Engineer: This site on the single-stranded DNA-binding protein from Blautia offers a strand edge, aromatic rings and several positive charges. How does a small binder accommodate backbone, greasy surface and charge all at once?

The target: MFNIENHGIISGRLTAKPFVFDNSDGSRKIRINLASPNNYRNKDGSRGAQFIPLESFLPARRARKGNGVFDLMHIGDKITVSYTVKNNNYTDSATGQPVYGLVLQIETVKLDESKATTAARQAARAAETAEPEKAEAGTRKGTKSDRKAA

The starting minibinder, 86 residues long: SEREKERMRMKGAEQLYYALQKNDGEISLRHLRRMVRRIVEELGFTGSIEKDDDGDFLLRLNSPNGNSVKMQITEEQAKSLLEVLQ

Structure prediction before any mutation:
Amino acid sequence: MFNIENHGIISGRLTAKPFVFDNSDGSRKIRINLASPNNYRNKDGSRGAQFIPLESFLPARRARKGNGVFDLMHIGDKITVSYTVKNNNYTDSATGQPVYGLVLQIETVKLDESKATTAARQAARAAETAEPEKAEAGTRKGTKSDRKAA
Amino acid sequence: SEREKERMRMKGAEQLYYALQKNDGEISLRHLRRMVRRIVEELGFTGSIEKDDDGDFLLRLNSPNGNSVKMQITEEQAKSLLEVLQ
């Protein structure tokens, strides 16, 4: 639900497939992590990114129908999400200290790339995984600079 | 209470998820095994490695109370965790 008084939009590329929590009552929480490039450069000329976690909650009846758009998400995909900001306060079980945090709760998702584009990226990644040493076997010892360029 | 125990278990599994996000996902295999061993042996989770339709590896952790989590791991991490999950 859109909340004009508490609303934001962020675009970025996924750093991993969605993280899925299945609760025993049948509900589900899904988290994604987006790398969103800064709109400025550091003093050294480089451009960093913000790594922003966002989450969605699926009540049991929605969860039974599947994960919707989240099942279409893969590492590297560019997406735009709208969100509302909510409190996320808890006690850190390792330290016993309170954590006063925030969570960005997803309202809407837009997949920014065509299916052809995302499929091509997935195919390229699958081929690289099946033959992980192909590029290294061909170049020996000089690959560090080449990997940064790629 | 059992509800409080389950909350603590799930927070433990959630800490693993956050650790996988730190340092651009660079966690040592020894540290990863140690965290997962605690989750299984001390918190009572059962764990398994799944490979999805895309060929990616997922760590599934199931709590005694029927909650579960799935998180993506690398193939190297999956191979390392087999000794802890058996």
């Amino acid at each position: 639900m859109f909340n004009i008084e508490n609303h934001g939009i962020i675009s970025g590329r996924l750093t991993a497939k969605p993280f899925v929590f299945d609760n025993s009552d049948g509900s589900r929480k899904i988290r994604i992590n987006l790398a969103s490039p800064n709109n400025y450069r550091n003093k050294d000329g480089s451009r960093g990114a913000q790594f922003i976690p966002l989450e969605s909650f699926l009540p049991a009846r929605r969860a039974r129908k599947g994960n919707g758009v989240f099942d279409l998400m893969h590492i590297g995909d560019k997406i735009t999400v709208s969100y509302t900001v909510k409190n996320n306060n808890y006690t850190d079980s390792a330290t016993g200290q309170p954590v006063y945090g925030l969570v960005l709760q997803i309202e809407t998702v837009k997949l920014d790339e065509s299916k052809a584009t995302t499929a091509a990226r997935q195919a390229a990644r699958a081929a690289e995984t099946a033959e992980p040493e192909k590029a290294e076997a061909g170049t020996r010892k000089g690959t560090k600079s080449d990997r940064k360029a790629a | 209470s059992e509800r409080e125990k389950e909350r603590m278990r799930m927070k433990g599994a959630e800490q693993l998820y956050y650790a996988l996000q730190k340092n651009d996902g660079e966690i040592s295999l020894r540290h990863l095994r140690r965290m997962v061993r605690r989750i299984v042996e001390e918190l009572g989770f059962t764990g398994s490695i799944e490979k999805d339709d895309d060929g990616d590896f997922l760590l599934r952790l199931n709590s005694p109370n029927g909650n579960s989590v799935k998180m993506q791991i690398t193939e190297e991490q999956a191979k390392s965790l087999l000794e802890v999950l058996q």

Analyst: Its third strand pairs with the backbone of target Val20 and Asp22, its first helix lies over target Phe19 and Phe21, and its aspartates gather around target Lys17. All the complexes here are models, and the binding outcomes are predictions drawn from them, not measurements.

Engineer: The first trial is Asn67Gln, in the binder's third strand. Asn67 rests against target Asn23 and hydrogen-bonds to the backbone of Ser24. Does the binder hold on any differently?

Analyst: Yes, it is predicted to hold on far better, and this becomes the current lead. Gln67 trades those contacts for target Phe21, while binder Ala13 gains both phenylalanines and binder Glu14 meets target Arg31. The extra methylene may let the strand and helix settle more closely around the rings.

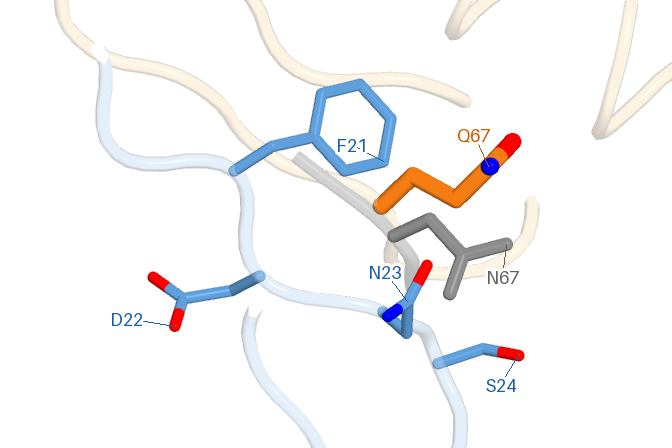
Asn67Gln near target Phe21, Asn23 and Ser24, with the old side chain gray, the new one orange and target residues blue. These views use one predicted model apiece and draw its polar contacts as dashes; the text counts only contacts that most of the models share.

Engineer: Binder Asp54, in a loop, forms a salt bridge with target Lys17 and a hydrogen bond with His74. What affinity change is expected from Asp54Glu?

Analyst: A predicted decrease, so Asp54 stays. Glutamate keeps the salt bridge but bonds to target Gln122 in place of His74. With charge unchanged, the shorter reach probably suits this loop better.

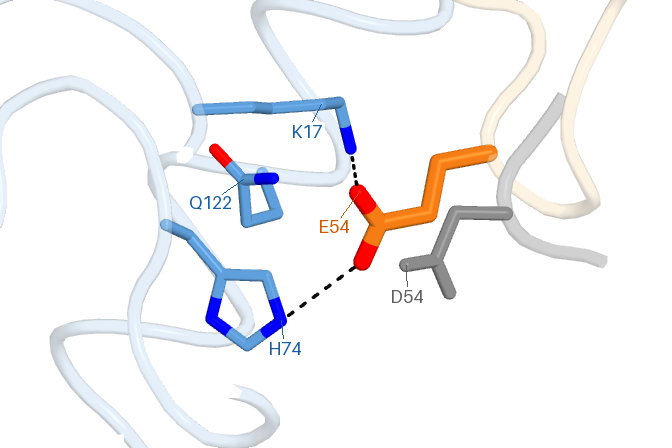
Asp54Glu with target Lys17, His74 and Gln122.

Engineer: Tyr17, on the binder's first helix, touches target Phe19 and hydrogen-bonds to the backbone of target Lys17. Does Tyr17Arg make the binder less sticky?

Analyst: Yes, much less sticky in the prediction, and no reliable bound arrangement emerges. A long, positive side chain may be unwelcome beside a greasy ring flanked by target Lys17 and Arg31.

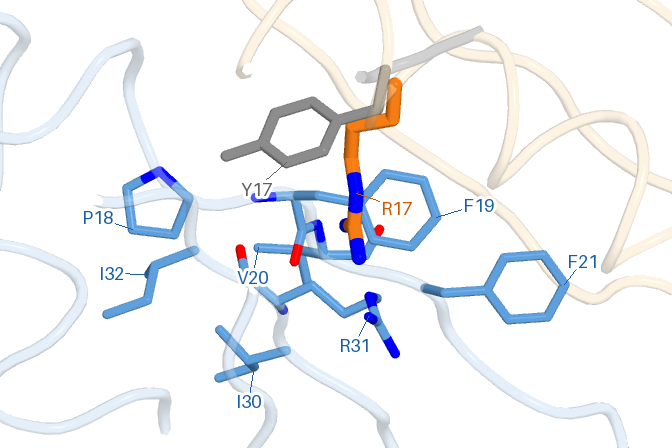
Tyr17Arg laid onto the earlier design's pose, near target Phe19, Phe21 and Arg31.

Engineer: Tyr17Ala removes that same ring, and comes paired with Lys70Met in the third strand, where binder Lys70 bonds backbone to backbone with target Val20. Is the pair positive, negative or null for affinity?

Analyst: Null, most likely, as modelled, so neither is carried forward. The binder shifts: its Ala17 touches both target phenylalanines, while its Ala13 loses them. Met70 keeps the backbone bond. The substitutions could each be neutral or could offset one another.

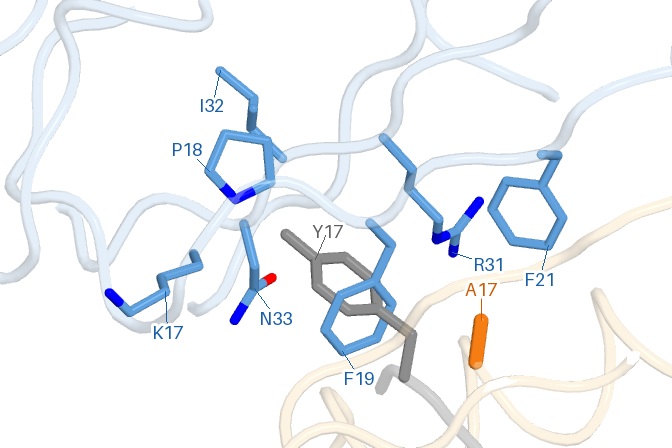
Tyr17Ala with target Lys17, Phe19 and Phe21.

Engineer: Binder Val69, also in the third strand, sits against target Phe19 and Phe21. Would you keep Val69Leu or drop it?

Analyst: Drop it; predicted binding suffers badly. Leucine still reaches both rings, but binder Ala13 and Glu14 lose target Phe19, and Glu14 no longer lies against target Arg31. The added bulk seems to prop the helix away.

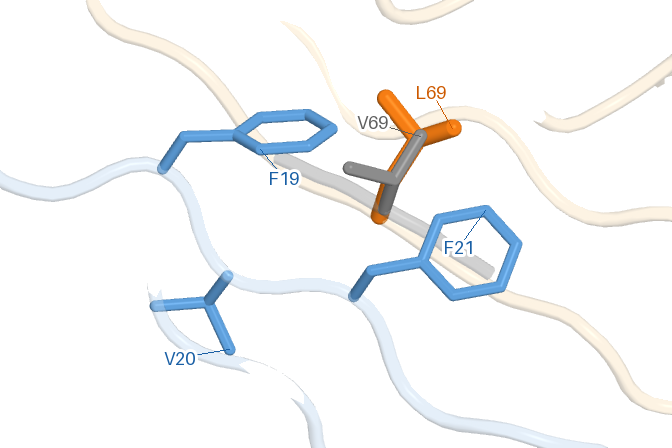
Val69Leu beside target Phe19, Val20 and Phe21.

Engineer: Binder Ala13 faces those same two rings from the helix. How does Ala13Asn stack up against the current lead?

Analyst: Far behind it on predicted binding, with no dependable placement on the target. Asparagine is larger and polar, and likely fits poorly where a methyl group meets aromatic surfaces.

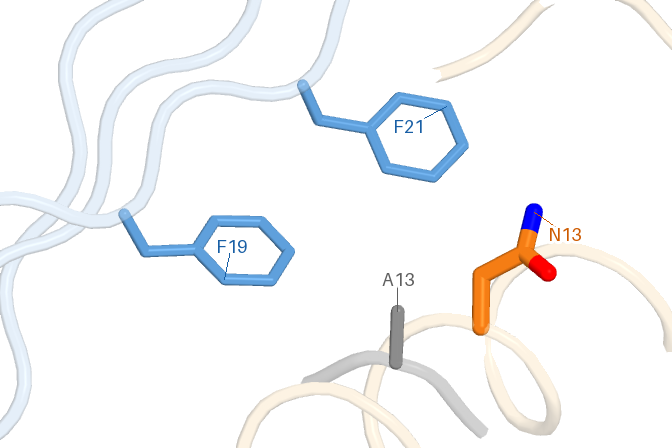
Ala13Asn superimposed on the earlier design's pose, with target Phe19 and Phe21.

Engineer: Binder Lys70 contacts target Val20 through its backbone. If we swap in Lys70Phe, does the grip change?

Analyst: Yes, the computed grip is far weaker, and the complex is uncertain. The contacts don't explain this, since phenylalanine has the same backbone groups. Methionine is tolerated here alongside Tyr17Ala, so lost charge alone is a doubtful explanation.

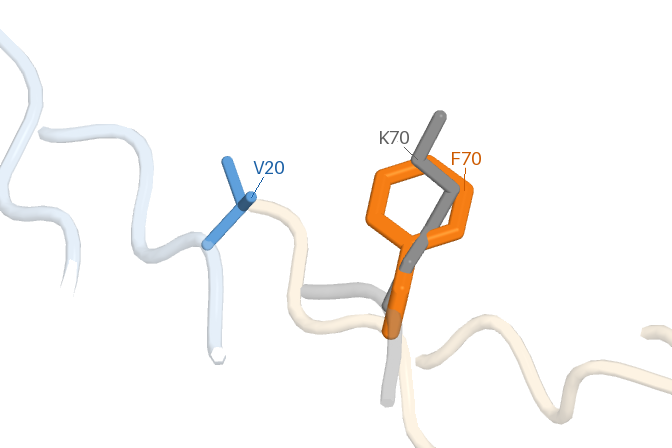
Lys70Phe opposite target Val20.

Engineer: On the binder's helix, Glu14 lies against target Phe19 and Arg31 and forms salt bridges with Lys29 and Arg31. What should Glu14Arg do to affinity?

Analyst: A large decrease is predicted, without a trustworthy bound structure. Reversing the charge probably turns attraction to those two basic residues into repulsion.

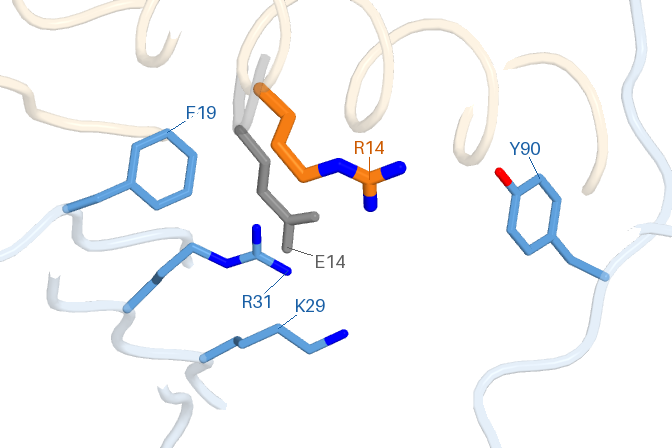
Glu14Arg with target Phe19, Lys29 and Arg31.

Engineer: Take Lys11Arg with Leu58Phe. Binder Lys11, on the helix, only grazes target Tyr90, and binder Leu58, in the second strand, has no consistent contact. Is this variant less sticky?

Analyst: No, it is predicted to be stickier, and both substitutions enter the current lead. Arg11 lies against Tyr90 and Phe58 against target Lys17. Binder Gln72 also gains target Ala16, though hydrogen bonds to target His74 and Asp22 are lost. Each new side chain pairs a cation with an aromatic ring, often a favorable match, but neither can be credited alone.

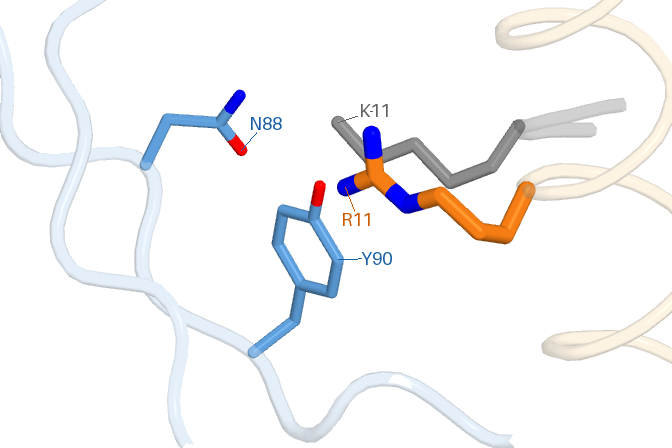
Lys11Arg near target Asn88 and Tyr90.

Engineer: Binder Asp24, in a loop, just brushes target Phe51. How would you rate Asp24Ala for affinity?

Analyst: Most likely null, by the prediction, and Asp24 stays. Alanine makes the same glancing contact, suggesting that the carboxylate contributes little in this arrangement.

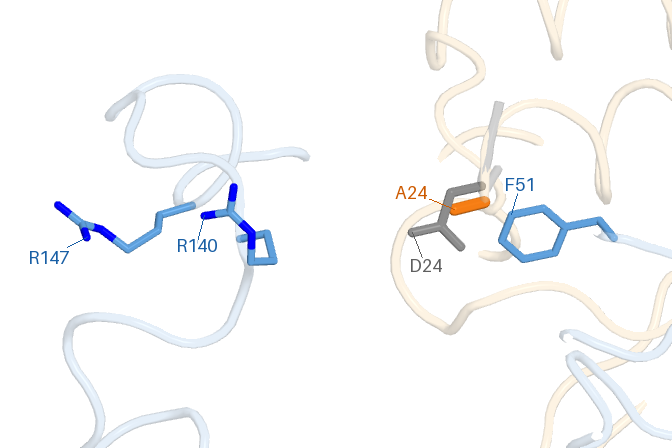
Asp24Ala with target Phe51, Arg140 and Arg147.

Engineer: Consider Glu14Gly with Met71Gln. Binder Glu14 touches target Phe19 and bridges to Lys29 and Arg31, though it lies near the target's negative Glu55. Binder Met71, in the third strand, also touches Phe19. Keep or drop?

Analyst: Drop it; modelled binding falls steeply. Gly14 scarcely reaches Phe19 or Arg31 and has no salt bridges, while Gln71 still meets Phe19. Lost charge pairing, a floppier helix and a polar amide against the ring could all contribute.

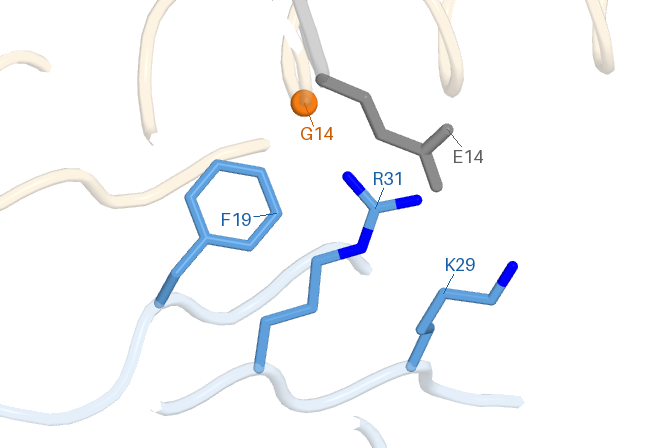
Glu14Gly beside target Phe19, Lys29 and Arg31.

Engineer: In the current lead, binder Tyr17 rests on target Phe19. How does Tyr17Ala on its own compare?

Analyst: It comes out ahead on predicted binding and becomes the current lead. Ala17 keeps Phe19, and the binder shifts so that its Leu20 and Gln21 reach that ring too. Gln21 hydrogen-bonds to target Arg31 instead of Thr15, while binder Glu14 loses its Arg31 salt bridge. A small side chain plausibly lets more of the helix approach. The earlier, level result includes Lys70Met and lacks Arg11 and Phe58, so either difference might matter.

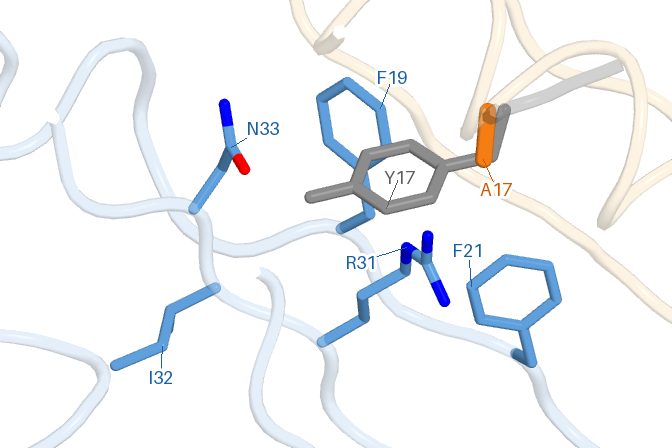
Tyr17Ala with target Phe19, Arg31 and Asn33.

Engineer: Now Asp56Trp with Gln72Glu. Binder Asp56, in the second strand, bridges to target Lys17 and Arg125. Binder Gln72, in the third, touches target Ala16 and Lys17 and bonds to the latter's backbone. Does the binder hold on differently?

Analyst: Yes, it is predicted to lose much of its hold, with no convincing docked position. Tryptophan cannot form those salt bridges, and glutamate lacks glutamine's side-chain hydrogen-bond donor. Either could be responsible.

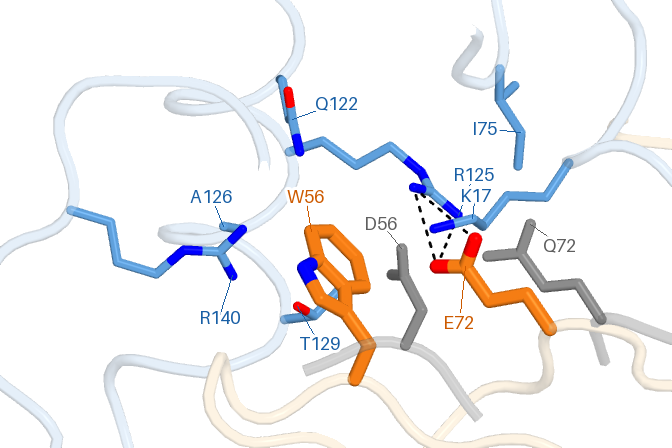
Gln72Glu and Asp56Trp with target Lys17, Gln122 and Arg125.

Engineer: Binder Met71 leans on target Phe19. What change in affinity do you expect from Met71Phe?

Analyst: A large computed decrease, and the binder's placement is unresolved. A rigid ring may not fit a space that flexible methionine can adapt to.

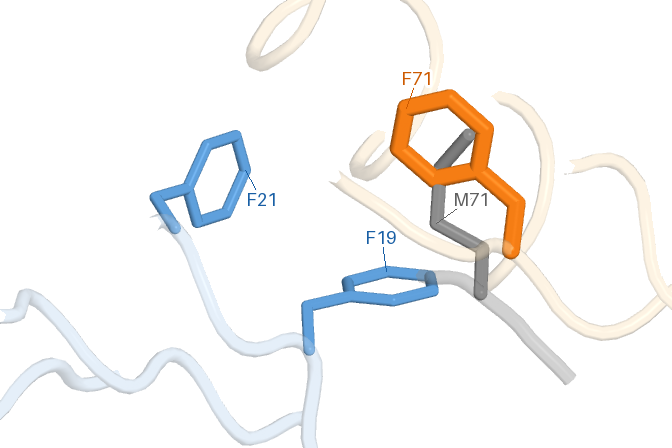
Met71Phe near target Phe19 and Phe21.

Engineer: Glu6Pro and Ala13Gly both alter the binder's first helix, where Glu6 hydrogen-bonds to target Ser24 and Ala13 touches target Phe21. Does stickiness fall?

Analyst: Yes, sharply, according to the prediction, which gives no reliable complex. Proline and glycine both tend to destabilize helices, and both remove a contacting group here. Their shares of the loss cannot be separated.

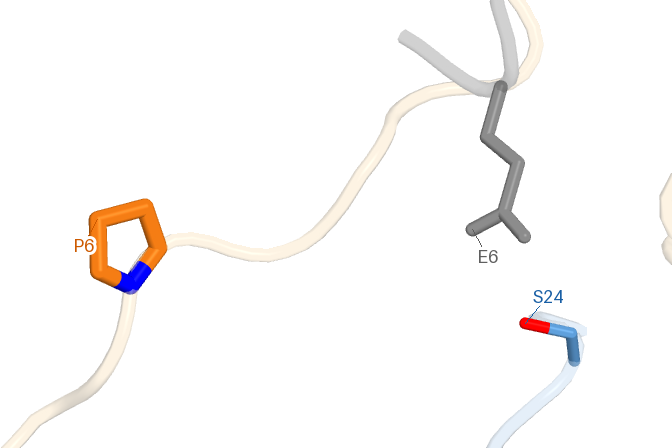
Glu6Pro laid onto the earlier design's pose, beside target Ser24.

Engineer: Binder Glu14 now touches target Phe21 and pairs with Lys29, while binder Gln72 still holds target Ala16 and Lys17. Rate Glu14Ile with Gln72His: positive, negative or null?

Analyst: Strongly negative for predicted affinity. Ile14 keeps Phe21 but loses Lys29, and His72 touches Lys17 without the backbone bond or Ala16. Binder Tyr18 gains target Arg31, yet binder Gln21 loses its bonds to target Arg31 and Asn33, and binder Asp24 leaves target Phe51. Packing apparently fails to make up for the missing polar contacts.

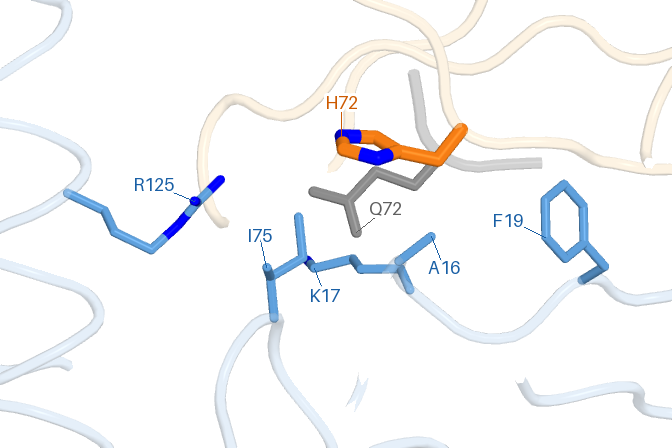
Gln72His with target Ala16, Lys17 and Phe19.

Engineer: Binder Asp24 now rests on target Phe51, and binder Asp52, in the first strand, bridges to target Lys17. Would you keep Asp24Val with Asp52Gln?

Analyst: Drop it; computed binding is far poorer, with no clear bound arrangement. Alanine's earlier neutrality at position 24 makes the Asp52 salt bridge a suspect, but the binder has since shifted and valine is bulkier, so the cause stays open.

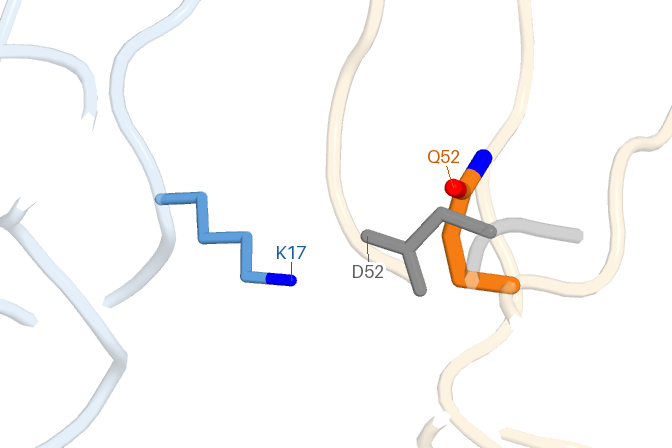
Asp52Gln superimposed on the earlier design's pose, with target Lys17.

Engineer: Which design comes out best overall?

Analyst: The one carrying Asn67Gln, Lys11Arg, Leu58Phe and Tyr17Ala. It is predicted to bind far better than the start, and its interface is modelled with confidence.

Its sequence: SEREKERMRMRGAEQLAYALQKNDGEISLRHLRRMVRRIVEELGFTGSIEKDDDGDFFLRLNSPNGQSVKMQITEEQAKSLLEVLQ

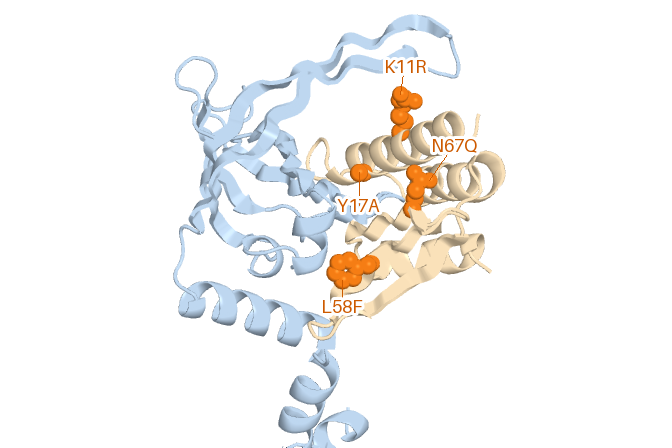
The final complex, with the target pale blue, the binder pale orange and side chains that differ from the start as orange spheres.

Engineer: So what does this target want from a binder?

Analyst: The predictions favor a strand paired with target Val20 and Asp22 through the backbones of binder Lys70 and Ser68, plus a close, nonpolar fit around target Phe19 and Phe21. On the binder, that means alanines at 13 and 17, supported by Met10, Leu20, Val69 and Met71. Glutamine is preferred over asparagine at 67, although its direct contact does not persist in the final model.

Around that core, they favor binder Glu14 facing target Lys29, and binder Gln21 bonding to target Arg31 and Asn33. Target Lys17 is surrounded by binder Asp52, Asp54 and Asp56, with Gln72 bonding to its backbone. Binder Arg11 and Phe58 are favored as a pair, meeting target Tyr90 and Lys17.

The predictions argue against extra bulk at binder positions 13 and 69, phenylalanine at 70 or 71, arginine at 14 or 17, and a longer acid at 54. Less directly, the paired trials warn against putting proline or glycine in the helix and against removing the acids that face the target's positive charges.